Our target was a SpoVT-AbrB domain-containing protein from Thalassobacillus.

Here is its sequence: MELEKYRSRQLPKHPVIYMPVKWCRVFGINIGEEVDITCDKRNIFIERANPDSIYNKRYVTEKNAINIPKEIKEELGIEPYQLYSLYIDKKNERFIISLGHLEEPVFN

And here is the starting minibinder: LTDKDYRDLKNKLLAKAKANGLTQDEAEELVQEVFNEADEQGHDPEAGLTVEEYDRKLQKAFKVLFKQWKKEKKRNGGKSPKFGNN

This is the structural model for those sequences.
């Protein structure tokens, strides 16, 4: 599995995840539409919404960003200014956010 | 801030970037990094900023990041830099 590391930064104080505009276009993720948001122990996954799924859904804001669901913030222990890395998963057409680490995502 | 406010601020920055010779793709990437940088420094609308205050913070961040963008592009032999890999 080949992942492209796109960004390593801190989340804003009021945490939102900025999704690269180019890759949103490639993945068919548009402003004002929903995305599916899931997580494992270390990662957040963001992909085009499957309307039949039960996953958390958030609308894409005008900044091509989404708000992190409270459930996921609590489960992962996300702090203000949390360090993260954003990866492009071209094969699965999704974004992977690895928290607190400048290392490659570890899948559970 | 309203969705229109964000859209107007975004479009203003995009126009500025393209006027400085960036392609559409380069401009979109730079402008998103401008928003990200301003918000990371605690200058986001959730903090109660007016549109004018936020615009000033965005313009300041643009100036800094565009300078960095040009420097990194020159280092990369003319290839567009990826933000966040500093």
């Amino acid at each position: 599995m080949e992942l492209e590391k796109y960004r390593s930064r801190q989340l804003p104080k009021h945490p939102v995840i900025y999704m690269p505009v180019k890759w949103c276009r490639v993945f068919g993720i548009n402003i004002g539409e929903e995305v599916d948001i899931t997580c494992d122990k270390r990662n957040i996954f963001i992909e085009r919404a499957n309307p039949d799924s039960i996953y958390n859904k958030r609308y894409v804001t005008e900044k091509n960003a989404i708000n992190i669901p409270k459930e996921i913030k609590e489960e992962l222990g996300i702090e203000p200014y949390q360090l993260y890395s954003l990866y492009i998963d071209k094969k699965n057409e999704r974004f992977i956010i690895s928290l607190g680490h400048l290392e490659e995502p570890v899948f559970n | 801030l309203t969705d229109k406010d964000y859209r107007d601020l975004k479009n203003k920055l995009l126009a500025k970037a393209k006027a400085n010779g960036l392609t559409q793709d380069e401009a979109e990437e730079l402008v998103q990094e401008v928003f990200n940088e301003a918000d990371e420094q605690g200058h986001d609308p959730e903090a109660g900023l007016t549109v004018e205050e936020y615009d000033r913070k965005l313009q300041k961040a643009f100036k800094v990041l565009f300078k960095q963008w040009k420097k990194e592009k020159k280092r990369n032999g003319g290839k567009s830099p990826k933000f966040g890999n500093n």

Every structure and every verdict on binding here came from computation, not from experiment.

The first mutant changed the binder's phenylalanine 35 to glutamate and lysine 82 to asparagine. In the starting design, our initial baseline, Phe35 in helix 2 rested against the target's Lys63, and Lys82, in a loop, formed a salt bridge with the target's Glu4. The mutant scored below the baseline and was set aside. It had no reliable bound structure, and either the lost ring or the lost positive charge may have been responsible.

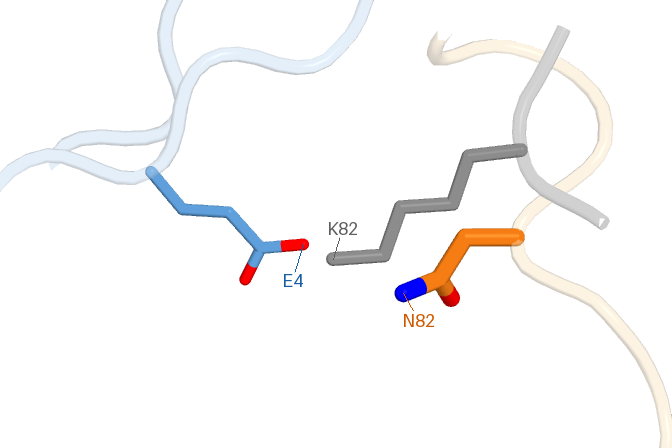
Lysine 82 to asparagine near the target's Glu4, with the old side chain in gray, the new one in orange and target residues in blue. The close-ups each come from a single predicted structure, whose polar contacts are dashed; some don't hold up in repeat predictions, and the text doesn't count them.

Next came glutamate 33 to aspartate with phenylalanine 35 to methionine, both in helix 2. Glu33 formed salt bridges with the target's Arg7 and Arg9, while Phe35 touched its Lys63. The pair was predicted to be harmful and was dropped. The binder's placement became uncertain, hinting that charge and hydrophobicity were not enough without the original reach and shape.

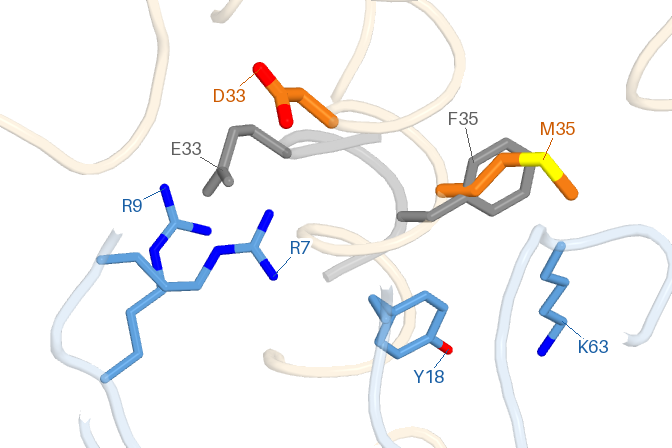
Glutamate 33 to aspartate and phenylalanine 35 to methionine, with the target's Arg7, Arg9, Tyr18 and Lys63.

Glutamate 33 to phenylalanine altered only that partner of the target's Arg7 and Arg9. It scored below the baseline, and no dependable pose emerged. An aromatic ring can stack on arginine, but here a long, negatively charged side chain seemed to suit the arginines better.

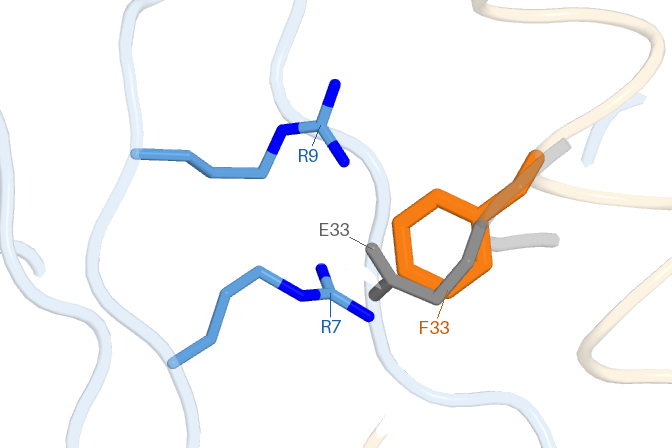
Glutamate 33 to phenylalanine beside the target's Arg7 and Arg9.

Phenylalanine 35 to arginine replaced the ring lying against the target's Lys63. This mutant scored far below the baseline and could not be placed with confidence. Giving up the ring probably cost packing along the lysine's carbon chain, and a positive charge beside it may have added repulsion.

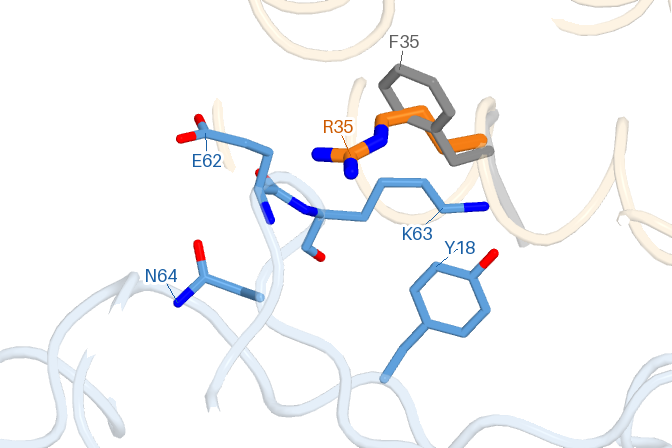
Phenylalanine 35 to arginine, overlaid on the baseline pose, with the target's Tyr18, Glu62, Lys63 and Asn64.

Over in helix 1, the binder's arginine 7 was changed to asparagine. The arginine had formed a salt bridge with the target's Glu62. The change was predicted to be harmful, leaving the bound arrangement in doubt. Presumably a short, neutral amide could not stand in for that charge pair.

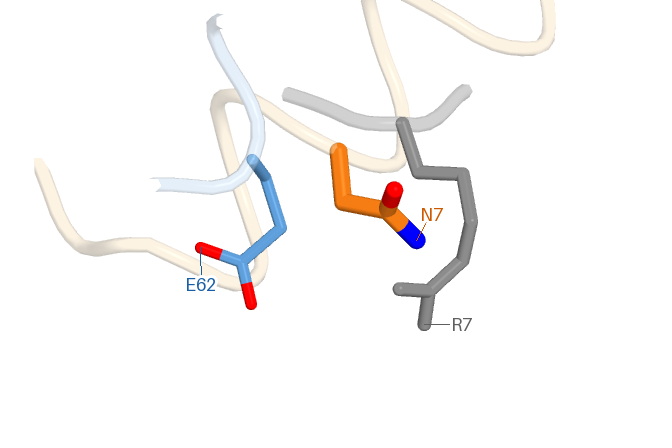
The binder's arginine 7 to asparagine, near the target's Glu62.

Still on the starting design, the next mutant combined glutamate 28 to aspartate with glycine 84 to tyrosine. Glu28, in helix 2, touched the target's Val21 and paired with its Arg25, while Gly84, in a loop, hydrogen-bonded backbone to backbone with the target's Ser8. The combination was predicted to be harmless, scoring about level with the baseline, and was not adopted.

Asp28 kept the glutamate's partners, and the new tyrosine traded the backbone bond for packing against the target's Arg7. Elsewhere, the binder's Tyr54 gained a hydrogen bond to the target's Lys63, and the binder's Asp39 lost touch with the target's Pro12. Gains and losses may have cancelled.

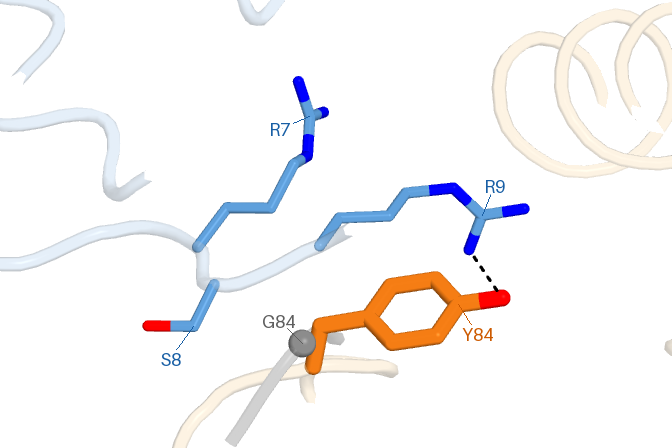
Glycine 84 to tyrosine alongside the target's Arg7, Ser8 and Arg9.

Then we had glutamine 32 to aspartate and aspartate 39 to tryptophan, both in helix 2. Gln32 lay against the target's Tyr18 and hydrogen-bonded to its Arg7 and the backbone of its Met19 and Lys63. Asp39 touched the target's Pro12, hydrogen-bonded to its Tyr18 and formed a salt bridge with its Lys63. The mutant scored below the baseline, without a trustworthy pose. Either change could have disrupted this polar network, since aspartate lacks glutamine's hydrogen-bond donor and tryptophan is bulky and uncharged.

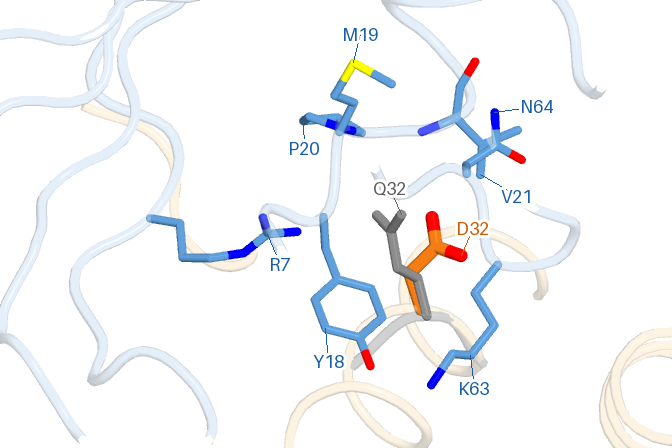
Glutamine 32 to aspartate, overlaid on the baseline pose, with target residues including Arg7, Tyr18, Met19 and Lys63.

Phenylalanine 35 to aspartate came with proline 45 to tryptophan. Phe35 leaned on the target's Lys63, which Pro45, in a loop, only grazed. Together they were predicted to be harmful, and the complex was too uncertain to read. Losing the ring was again a plausible cause, though replacing a rigid proline could also have mattered.

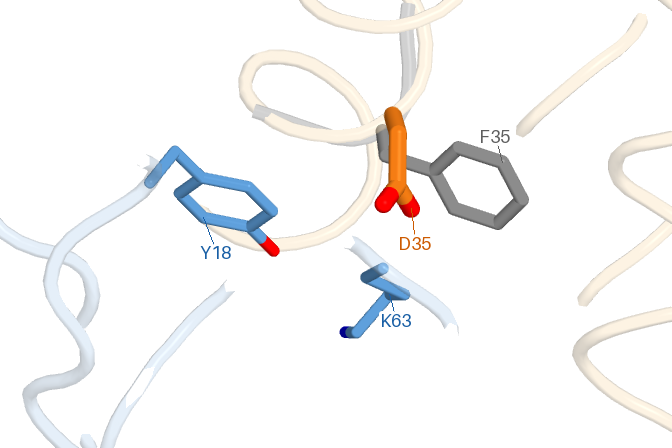
Phenylalanine 35 to aspartate, overlaid on the baseline pose, with the target's Tyr18 and Lys63.

Another mutant changed glutamate 29 to methionine and aspartate 44 to serine. Glu29, in helix 2, hydrogen-bonded to the target's Tyr6, and the loop residue Asp44 brushed the target's His14. It scored below the baseline and found no convincing placement. Methionine would be a poor partner for the tyrosine hydroxyl, but the effects of the two changes could not be separated.

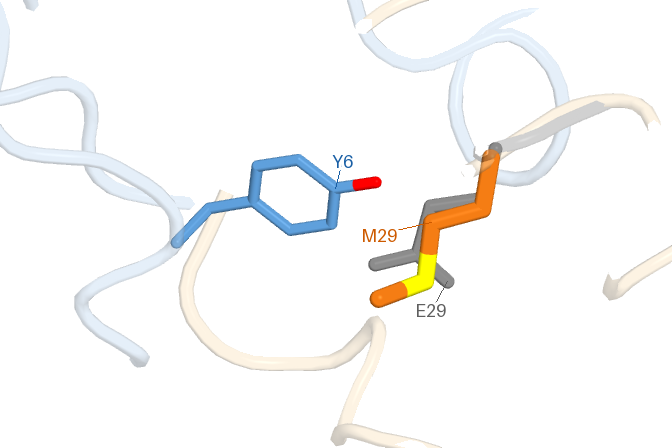
Glutamate 29 to methionine, overlaid on the baseline pose, near the target's Tyr6.

Glutamate 28 to isoleucine changed the residue that met the target's Val21 and Arg25. The change was predicted to be harmful, with no clear bound geometry, so the starting design remained the baseline. Since aspartate had been tolerated here in a double mutant, the charge facing Arg25 probably mattered more than extra hydrophobic surface near Val21.

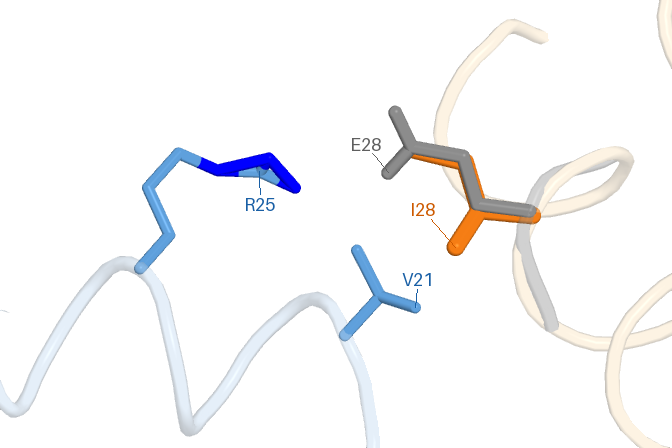
Glutamate 28 to isoleucine, overlaid on the baseline pose, with the target's Val21 and Arg25.

Further along helix 2 came asparagine 36 to tyrosine. Asn36 had rested against the target's Arg9 and Tyr18. This mutant scored far above the baseline and took its place.

Tyr36 kept those contacts, reached the target's Pro12 and hydrogen-bonded to the backbone of its Gln10. The ring likely filled space that asparagine had left open, with the hydroxyl anchoring its tip. The binder's Tyr54 also gained a hydrogen bond to the target's Lys63, and the binder's Lys82 settled against the target's Tyr6. In exchange, the binder's Asp3 left the target's Glu62, and the binder's Gln32 and Glu33 lost their bonds to the target's Arg7.

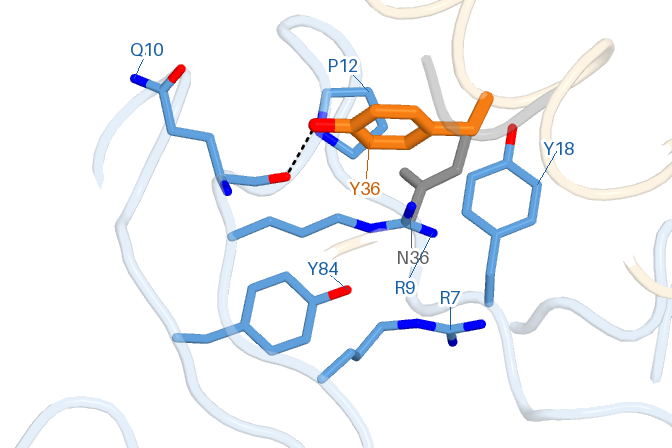
Asparagine 36 to tyrosine among target residues including Arg9, Gln10, Pro12 and Tyr18.

On that baseline, glutamine 32 to isoleucine was paired with glycine 42 to aspartate. Gln32 still touched the target's Tyr18 and bonded to the backbone of its Met19 and Lys63, while Gly42, in a loop, skimmed its Lys13 and Tyr81. The pair was predicted to be very harmful and was discarded. No reliable pose was left to inspect. An isoleucine side chain cannot make those hydrogen bonds, which may explain the drop, although the loop may also have needed glycine's flexibility.

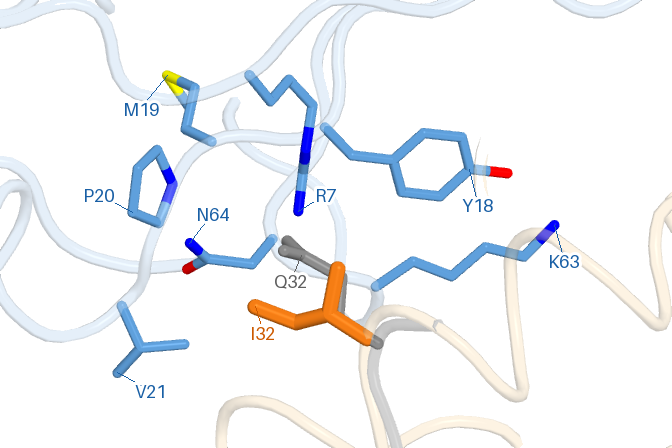
Glutamine 32 to isoleucine, with target residues including Tyr18, Met19 and Lys63.

Next were the binder's tyrosine 6 to isoleucine and alanine 61 to isoleucine. The tyrosine, in helix 1, lay against the target's Glu62 and Lys63, whereas Ala61, in helix 3, had no lasting contact with the target. The mutant scored above the baseline, and both changes were carried forward.

Ile6 touched the same residues as before, and Ile61 made no consistent target contact either. However, the binder's Phe35 and Asp39 now packed against the target's Tyr18, and Phe35 added a backbone hydrogen bond to it. That suggested an indirect effect, perhaps through how the binder's helices sat together.

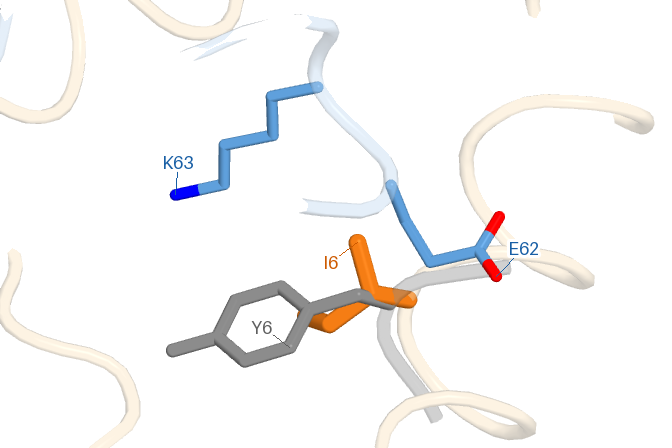
The binder's tyrosine 6 to isoleucine, beside the target's Glu62 and Lys63.

Isoleucine 6 to tyrosine then restored the original residue facing the target's Glu62 and Lys63, leaving Ile61 in place. This was predicted to be harmless but no help, so the baseline kept Ile6. The tyrosine touched only Glu62, and the binder's Tyr54 lost its bond to Lys63. With either residue acceptable at position 6, the preceding gain probably owed more to Ile61, though direct contacts did not explain how.

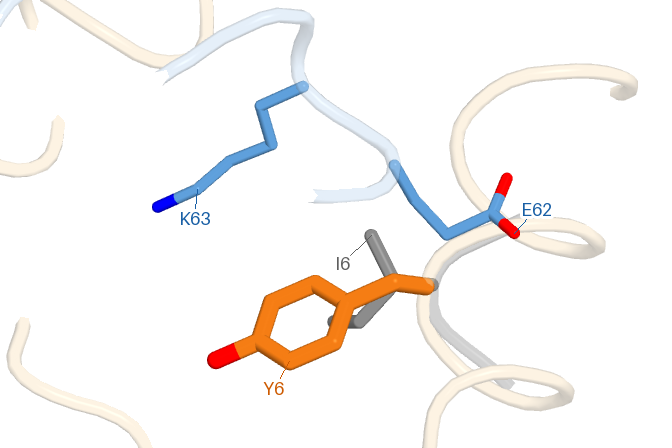
The binder's isoleucine 6 to tyrosine, beside the target's Glu62 and Lys63.

The following mutant changed the binder's arginine 7 to asparagine and tyrosine 36 to leucine. The arginine packed and paired with the target's Glu62, while Tyr36 engaged its Arg9, Gln10, Pro12 and Tyr18. It scored below the baseline and was not kept.

Asn7 hardly reached Glu62, and Leu36 retained only Arg9 and Tyr18. The binder's Ile6 also lost contact with Glu62, its Phe35 the bond to Tyr18, and its Asp39 the salt bridge to the target's Lys63. New links from the binder's Gln32 to the target's Arg7, and from the binder's Glu37 and Glu40 to Arg9, apparently did not compensate. Asn7 had been unfavorable alone, so leucine's share of the loss was unclear.

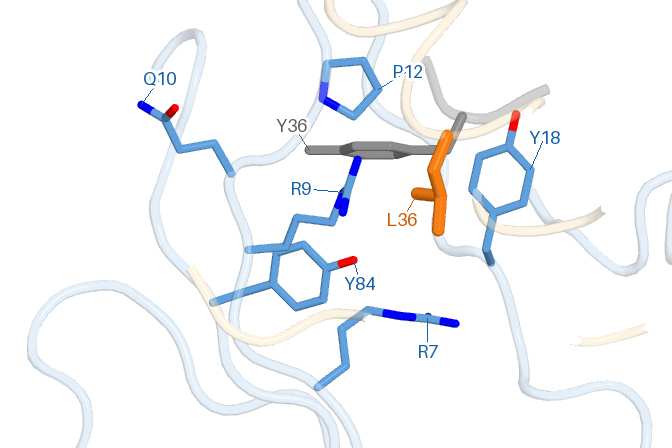
Tyrosine 36 to leucine among target residues including Arg9, Gln10, Pro12 and Tyr18.

Glutamate 40 to methionine came with glutamate 46 to tyrosine. In the baseline, Glu40 in helix 2 touched and hydrogen-bonded to the target's Gln10, and the loop residue Glu46 had no regular target partner. The pair was predicted to be helpful and became the new baseline. Met40 gave up the hydrogen bond but nestled against the target's Gln10, Pro12 and Tyr81, while Tyr46 formed no persistent contact. A flexible, nonpolar chain plausibly suited those proline and tyrosine rings, although no mutant isolated its contribution.

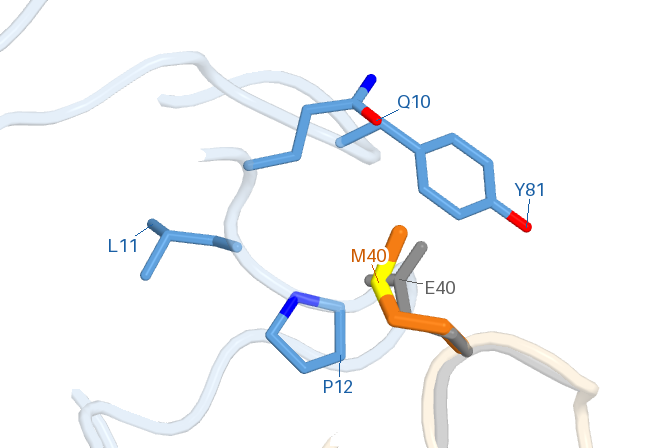
Glutamate 40 to methionine, with the target's Gln10, Leu11, Pro12 and Tyr81.

Then came phenylalanine 35 to leucine with tyrosine 36 to glutamine. Phe35 engaged the target's Tyr18 and Lys63, and Tyr36 its Arg9, Gln10, Pro12 and Tyr18. This mutant scored far below the baseline and was rejected.

Leu35 held only Lys63. Gln36 touched Arg9 and Tyr18 and hydrogen-bonded to Arg9, but no longer reached Gln10 or Pro12. The binder's Ile6 and Tyr54 both lost Lys63, while its Asp3 regained the target's Glu62 and its Glu33 the target's Arg7. The smaller side chains probably could not cover the surface that the neighboring rings had covered together.

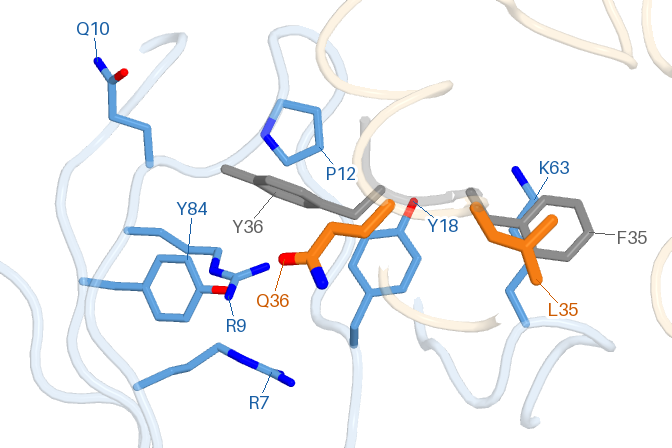
Tyrosine 36 to glutamine and phenylalanine 35 to leucine, with target residues including Arg9, Gln10, Pro12, Tyr18 and Lys63.

The best design overall therefore carried Ile6, Tyr36, Met40, Tyr46 and Ile61. It scored far above the start, with a confidently predicted interface.

Here is its sequence: LTDKDIRDLKNKLLAKAKANGLTQDEAEELVQEVFYEADMQGHDPYAGLTVEEYDRKLQKIFKVLFKQWKKEKKRNGGKSPKFGNN

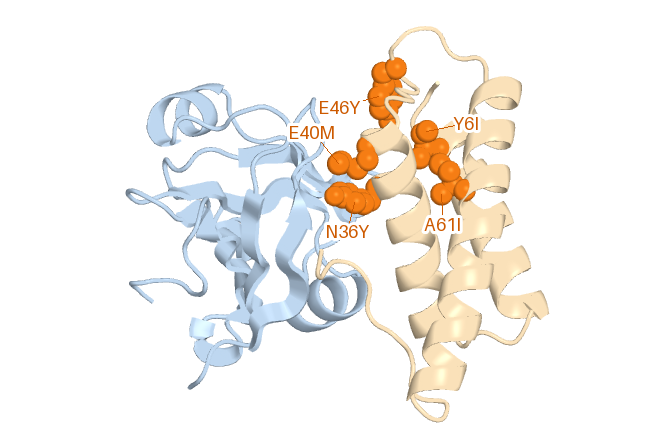
The whole final complex, with the target in pale blue, the binder in pale orange and side chains that differ from the start as orange spheres.

So what did this target want from a binder? The predictions favored an aromatic center on helix 2. The clearest preference was tyrosine at 36, spanning the target's Arg9, Pro12 and Tyr18 and bonding to the backbone of its Gln10. Beside it, they favored phenylalanine at 35, against the target's Tyr18 and Lys63.

Around that center, they favored complementary charges: an acid at 28 for the target's Arg25, glutamate at 33 for its Arg9, and arginine at 7 for its Glu62. The binder's Asp25 and Lys10 also paired with Arg25 and Glu62, respectively, but were never varied. Evidence from paired changes supported keeping Gln32 and Asp39 for their polar bonds, adding Met40 together with Tyr46, and placing isoleucine at 61. Position 6 accepted either isoleucine or tyrosine.

The predictions argued against replacing the central rings with non-aromatic side chains, stripping the charges at 7, 28 or 33, and, especially, putting a positive charge at 35 beside the target's Lys63.